User: The target is oxidized purine nucleoside triphosphate hydrolase from Pelagibaculum spongiae.

Target sequence: MSSTSNTPGKFSVPFEDNWAPEQRASLVMMVRNDNMLLIHKKRGLGIGKILGPGGRQEPGESMEQCAKRELKEELCIDSGPLRLAGVNRFQFADGLSLEVHIYFGESFEGMPTETAEASPVWYPLGQLPYDKMWPDDEIWIPLMLQNRYFEGDWLFDHESLIDFTLRRVDETA

Starting nanobody, numbered sequentially: QVQLQESGGGLVQPGGSLRLSCAASGTFAFSPLMGWYRQAPGKERELVASITNNGNTFYAESVEGRFTISRDNVKNTLYLQMNSLKPEDTAMYYCRDFLRRSWGQGTQVTVSS

The predicted pose of the binder on its target:
Amino acid sequence: MSSTSNTPGKFSVPFEDNWAPEQRASLVMMVRNDNMLLIHKKRGLGIGKILGPGGRQEPGESMEQCAKRELKEELCIDSGPLRLAGVNRFQFADGLSLEVHIYFGESFEGMPTETAEASPVWYPLGQLPYDKMWPDDEIWIPLMLQNRYFEGDWLFDHESLIDFTLRRVDETA
Amino acid sequence: QVQLQESGGGLVQPGGSLRLSCAASGTFAFSPLMGWYRQAPGKERELVASITNNGNTFYAESVEGRFTISRDNVKNTLYLQMNSLKPEDTAMYYCRDFLRRSWGQGTQVTVSS
């Protein structure tokens, strides 16, 4: 099996038309009463950071099904309606590549509960903990909160954001 | 620890121009990605513009075509040229180093009608 080394200099934004993710994932940005439900990640990519609940697509799922399953698994809640807020494509220097579908929601049933995967935490929208989050979050979250659909390409070296493009695509009337 | 110092803010009439500068202390170079944010009273801090060490730029829609970000990697200085200023551009403007997750002290821009 050949070993491939990728660096920020090999990739540039916007990603080329033949770019493809190794993995697809969903994130859910749940907002209630001007507070956002976030998690302290206990496992996997982003461990130790604050982010939205979510995770990798399983075989046979739509991305929305993935979003709802991850909320249930990580926080024990059942989501109400979700809106696709945007799609982010991530390329890491170590070769990892992800396509992440960002869902926005305003309702759920149940009480967010700590699990082995995550601890829930609420933040007022004016006080989001961006310095503890992935650096791209402070760039696209405001667009989501303004109900503006986005598509982003994000180039990372470990946890450092190296470059990005962000397209504020067609808000369908 | 890198300290960032913004300057160039002030009071200006609508339609006017300002040029903001940001310098890093000591011998530390800027990170590959640098940006300008702004925060208006009662609002969240928002990204205004960013630039890579290779010159690739991003602009918020509200400022595109009016503001120009640039950087001088030799002088280790970041600039924001602000033209056709509007009252809604009134804010504290902050320099942002994305690698080091650091902010400057801010420089006030006030566009008064």

Advisor: All structures here are computed, so every effect on binding is a prediction, not a measurement.

User: Is this binder improved by p.Phe58Arg with p.Phe98Ile?

Advisor: It appears not; predicted binding worsens sharply. In the parent, CDR2's Phe58 rests on target Phe164 and Leu166, and CDR3's Phe98 on target Ile139 and Leu161. The mutant has no reliable pose. Charge on a greasy patch may be costly, but the swaps' effects cannot be separated.

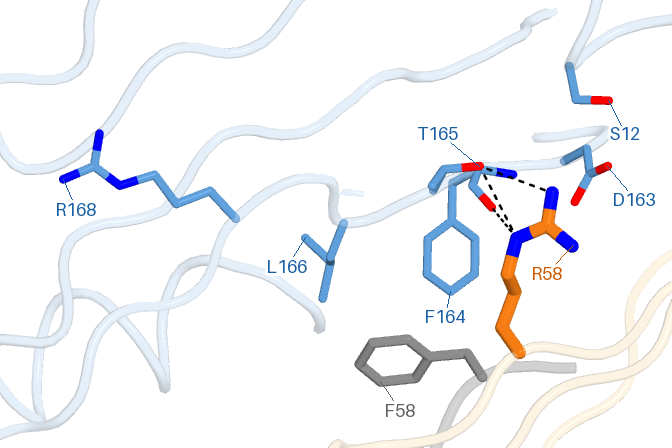
The p.Phe58Arg swap near target Phe164 and Leu166, with old side chains gray, new ones orange and target residues blue. Dashes in these pictures mark polar contacts in a single prediction; the text follows the consensus of the predictions, so the two can differ.

User: Is the mutant with p.Phe98His, p.Leu99Asn and p.Arg101Lys a poorer binder than the parent?

Advisor: No, it is predicted to bind far better, and becomes the parent. In CDR3, His98 trades hydrophobic contacts for hydrogen bonds to target Glu138 and the Pro135 backbone. Leu99 only grazed target Ser160; Asn99 packs there and bonds to the Leu161 backbone. Lys101 bonds to the backbone of target Asp131 instead of Tyr130 and Met133, and escapes Arg101's like-charge encounter with target Lys49. The pose shifts, bringing binder Ser50 and Thr52 against target Phe164. Better polar pairing probably helps, though no swap earns individual credit.

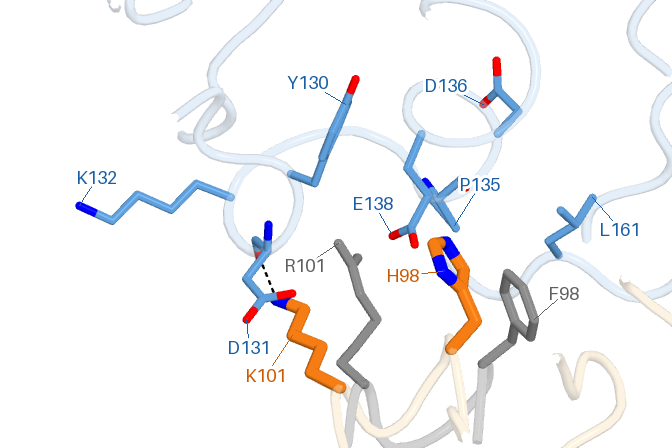
The p.Arg101Lys and p.Phe98His swaps near target Asp131, Pro135 and Glu138.

User: Say whether p.Asn54Ala raises binding.

Advisor: It doesn't; predicted binding is about flat, so the parent stays. CDR2's Asn54 touches target Lys10 and hydrogen-bonds to Asp163, which alanine merely brushes. That bond seems dispensable, perhaps because binder Thr52 and Asn56 also engage Asp163.

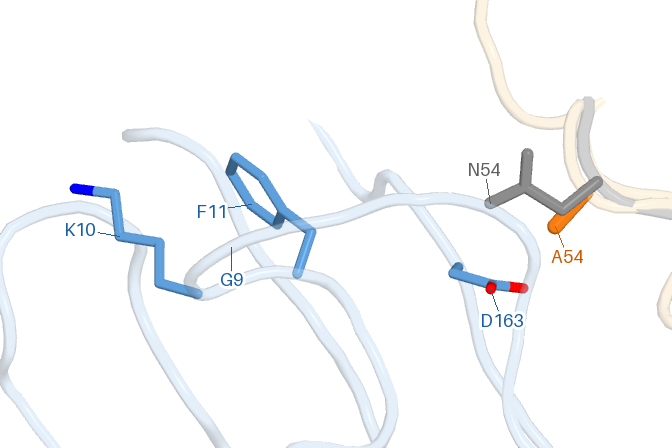
The p.Asn54Ala swap near target Lys10 and Asp163.

User: Is binding worse or better with p.Phe28Gly and p.Phe30Leu?

Advisor: Better, the prediction says, and both are carried forward. Neither CDR1 position touches the target consistently before or after, so contacts don't explain the gain.

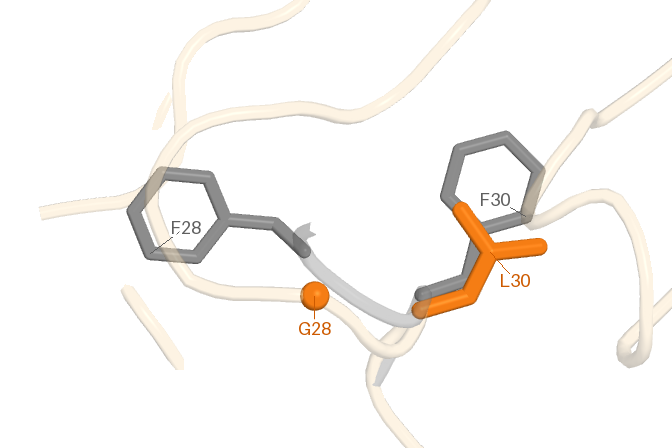
The p.Phe28Gly and p.Phe30Leu swaps, with no target residue close enough to draw.

User: Statement: p.Leu33Gln, p.Thr52Leu and p.Asn56Leu together would impair recognition. True?

Advisor: True, predicted recognition suffers badly, and no convincing pose emerges. In the parent, CDR1's Leu33 lies against target Leu161 and Phe164, while binder Thr52 and Asn56 hydrogen-bond to target Asp163. The swaps plausibly mismatch both surfaces, offering an amide to hydrophobic residues and leucines to a carboxylate.

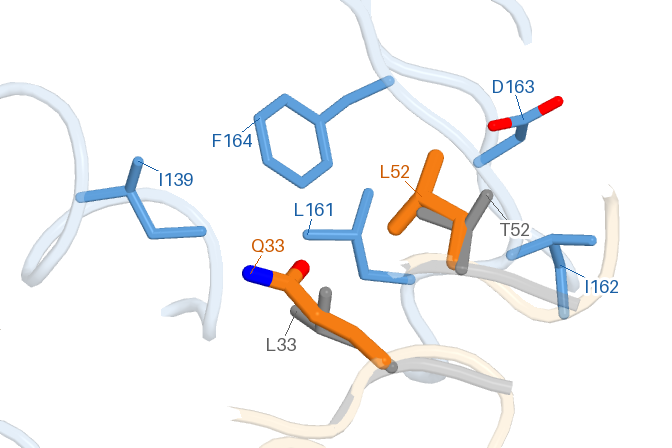
The p.Leu33Gln and p.Thr52Leu swaps, overlaid on the parent's pose near target Leu161, Asp163 and Phe164.

User: Could p.Phe58Val boost binding?

Advisor: No, predicted binding drops greatly. Binder Phe58 spans target Ile139, Leu143, Phe164, Leu166 and Arg168; valine reaches only Phe164 and Leu166. Target Ile139 also exchanges binder His98 for Leu33 as a neighbor. Hydrophobicity alone seems insufficient without the ring's reach.

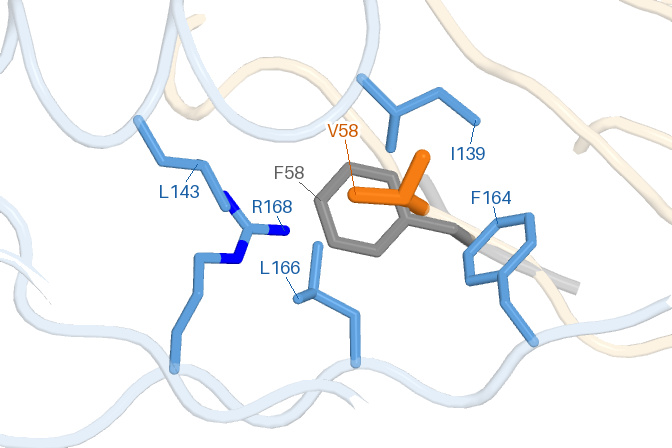
The p.Phe58Val swap near target Ile139, Leu143, Phe164, Leu166 and Arg168.

User: Is the binder improved by p.His98Arg?

Advisor: It appears not; modeled binding falls steeply. Binder His98 hydrogen-bonds to target Glu138 and leans on Ile139. Arginine forms a salt bridge with Glu138 and reaches Pro135 and the Tyr130 backbone, but binder Arg96 loses its own bridge to Glu138. The two arginines may compete for one carboxylate.

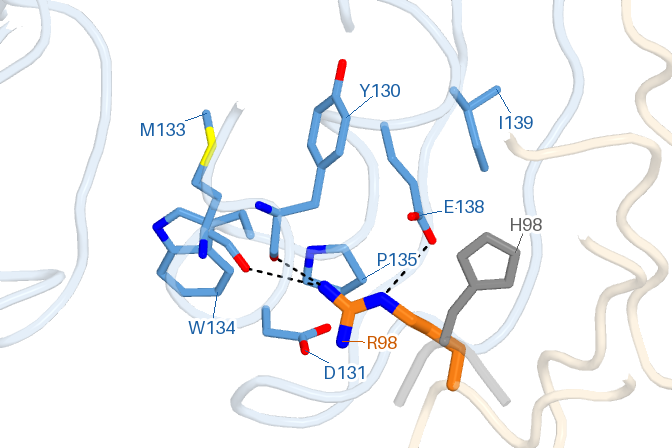
The p.His98Arg swap near target Tyr130, Pro135, Glu138 and Ile139.

User: Is the mutant with p.Thr52Lys and p.Arg96Val a poorer binder?

Advisor: Yes, far poorer in the prediction. Lys52 replaces threonine's hydrogen bond to target Asp163 with a salt bridge, and bonds to Thr165 and the Phe164 backbone. In CDR3, however, Val96 forfeits arginine's bridges to target Asp131 and Glu138. The pose moves, and binder Tyr37 and Asn54 lose hydrogen bonds. The losses apparently outweigh the gains, though either swap could contribute.

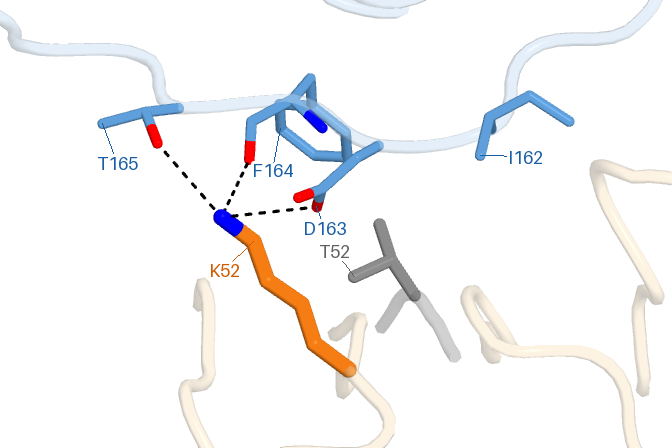
The p.Thr52Lys swap near target Asp163, Phe164 and Thr165.

User: Say whether p.Asn56Val with p.Asn99Thr raises binding.

Advisor: It doesn't; it lowers predicted binding drastically, leaving the pose uncertain. The parent's Asn56 bonds to target Asp163, and its Asn99 to the target's Leu161 backbone. Valine's side chain cannot hydrogen-bond, and threonine may be too short.

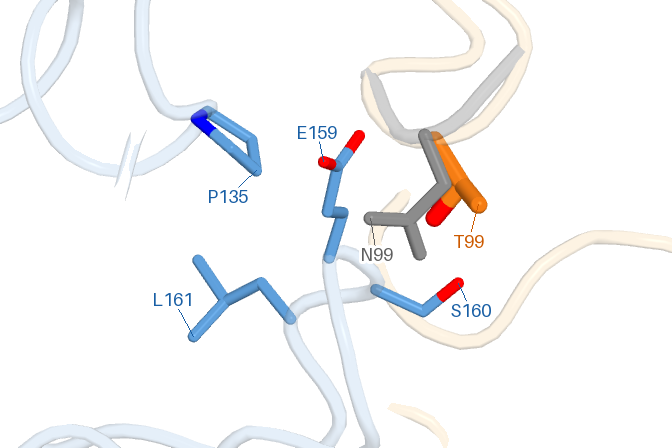
The p.Asn99Thr swap, overlaid on the parent's pose near target Ser160 and Leu161.

User: Is binding worse or better with p.Thr52Lys, p.Asn54Ser and p.Arg96Ile?

Advisor: Much worse by prediction, with no trustworthy pose. Binder Thr52 and Asn54 both bond to target Asp163 in the parent. Since position 54 tolerated alanine, suspicion falls more on the long Lys52 or on losing Arg96's salt bridges.

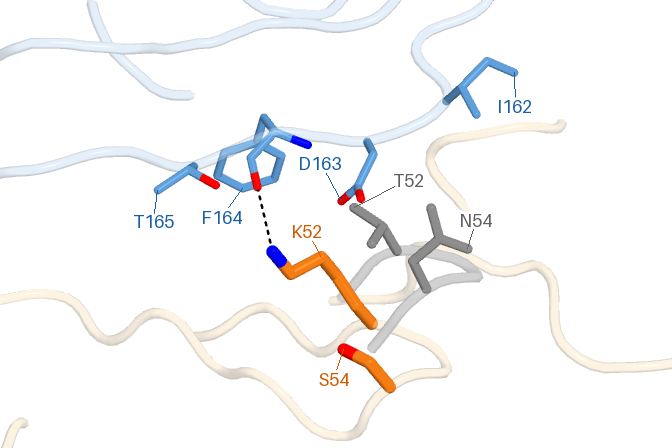
The p.Thr52Lys and p.Asn54Ser swaps near target Asp163 and Phe164.

User: Statement: p.Leu33Asp, p.Thr52Val and p.Arg96Gly would impair recognition. True?

Advisor: True, predicted recognition is severely impaired, and the model settles on no firm pose. Asp33 would bring charge to target Leu161 and Phe164, Val52 lacks the hydroxyl for target Asp163, and Gly96 cannot form salt bridges. Any of these could matter.

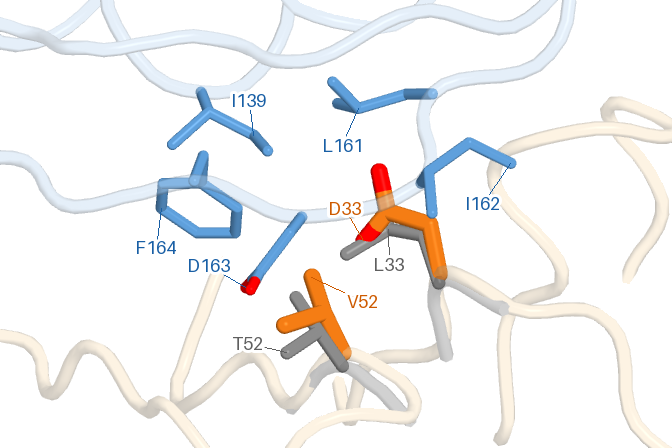
The p.Thr52Val and p.Leu33Asp swaps, overlaid on the parent's pose near target Leu161, Asp163 and Phe164.

User: Could p.Leu33Phe boost binding?

Advisor: No, binding is expected to stay about level, and the parent is kept. The ring retains leucine's contacts with target Leu161 and Phe164 and adds Pro135 and Ile139, while binder His98 loses Ile139. The extra bulk may simply redistribute packing.

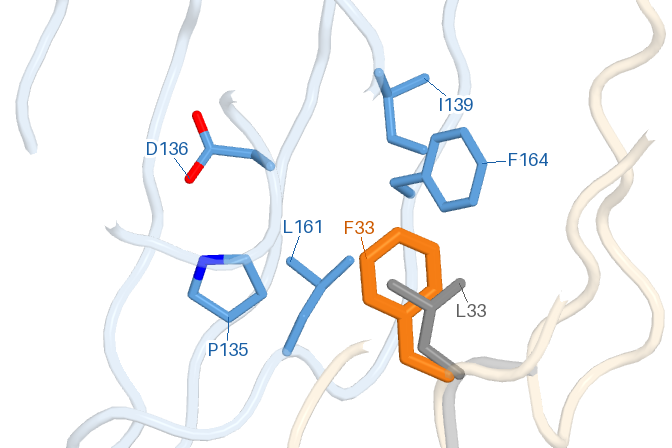
The p.Leu33Phe swap near target Pro135, Ile139, Leu161 and Phe164.

User: Is the binder improved by p.Pro32Lys, p.Ser50Gly and p.Arg96Tyr?

Advisor: It appears not; predicted binding is far weaker, without a dependable pose. In the parent, CDR1's Pro32 sits on target Ile162 and CDR2's Ser50 on target Phe164. Both contacts are put at risk, and Tyr96 lacks the charge to pair with target Asp131 and Glu138.

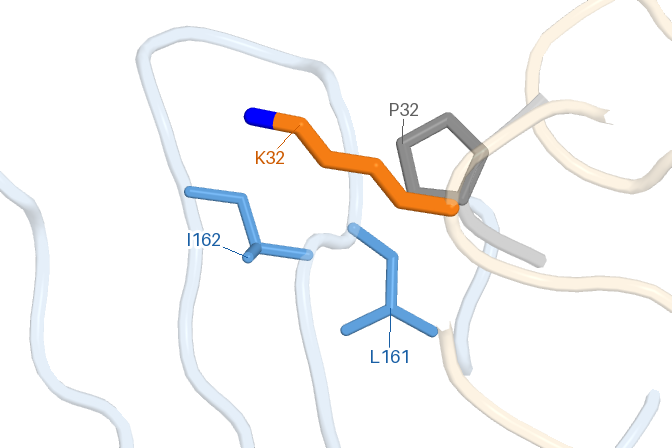
The p.Pro32Lys swap near target Leu161 and Ile162.

User: Is the p.Leu33Val mutant a poorer binder?

Advisor: No, it is predicted to bind better, and becomes the parent. Valine keeps the contacts with target Leu161 and Phe164. Binder Asn56 gains target Thr165, while binder Phe58 gives up target Ile139. A compact side chain may let CDR2 settle better, although the bulkier phenylalanine carried no penalty.

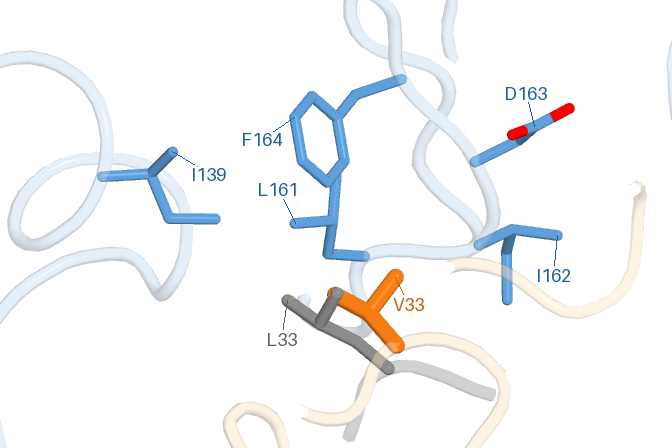
The p.Leu33Val swap near target Leu161 and Phe164.

User: Say whether p.Phe58Tyr raises binding.

Advisor: It doesn't; computed binding is essentially flat, so Phe58 stays. Tyrosine still covers target Phe164 and Leu166, loses Leu143, and hydrogen-bonds to Arg168 instead of packing against it. Together with the valine result, this suggests the aromatic ring is what counts.

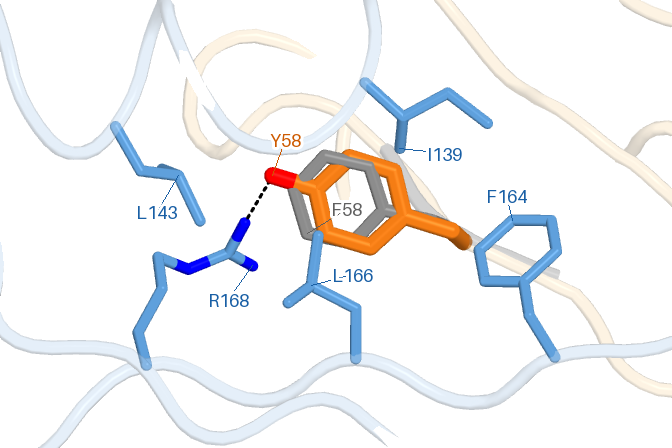
The p.Phe58Tyr swap near target Leu143, Phe164, Leu166 and Arg168.

User: Is binding worse or better with p.Thr52Gln, p.Arg96Ala and p.Asn99Arg?

Advisor: Far worse, as modeled, and no credible pose is found. Ala96 cannot bridge to target Asp131 and Glu138. The longer Gln52 and Arg99 may also fit poorly where threonine met target Asp163 and asparagine met the Leu161 backbone.

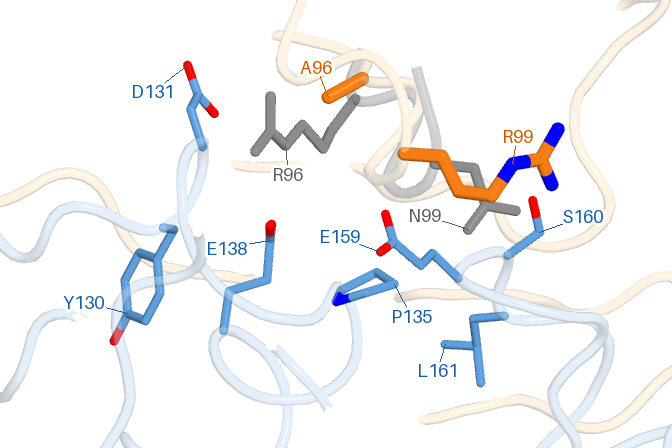
The p.Asn99Arg and p.Arg96Ala swaps, overlaid on the parent's pose near target Asp131, Glu138 and Leu161.

User: Which design comes out best?

Advisor: The one carrying p.Phe28Gly, p.Phe30Leu, p.Leu33Val, p.Phe98His, p.Leu99Asn and p.Arg101Lys. It is predicted to bind far better than the start, with a confidently modeled interface.

Final sequence: QVQLQESGGGLVQPGGSLRLSCAASGTGALSPVMGWYRQAPGKERELVASITNNGNTFYAESVEGRFTISRDNVKNTLYLQMNSLKPEDTAMYYCRDHNRKSWGQGTQVTVSS

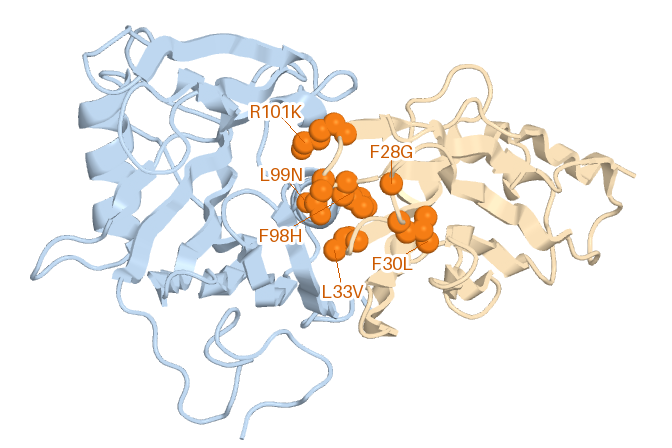
The final complex, target pale blue and binder pale orange, with side chains that differ from the start as orange spheres.

User: What does this target want from a binder?

Advisor: The predictions favor hydrophobic cover along the target strand from Leu161 to Leu166: an aromatic ring at binder position 58, valine at 33, and Pro32 retained against target Ile162. The best design meets that strand's polar groups with short side chains: Thr52 and Asn56 at Asp163, and Asn99 at the Leu161 backbone. Binder Asn54 appears optional.

At target Asp131 and Glu138, they favor binder Arg96 flanked by His98 and Lys101. Every mutant lacking Arg96 fares far worse, though it is never swapped alone. The binder's framework adds Tyr37 at target Glu138, and Glu61 and Glu64 at target Arg148 and Arg168.

The predictions argue against shrinking binder position 58 or putting a second arginine at 98 and, less conclusively, against polar residues at 33 or stripping hydrogen-bond partners from both 52 and 56.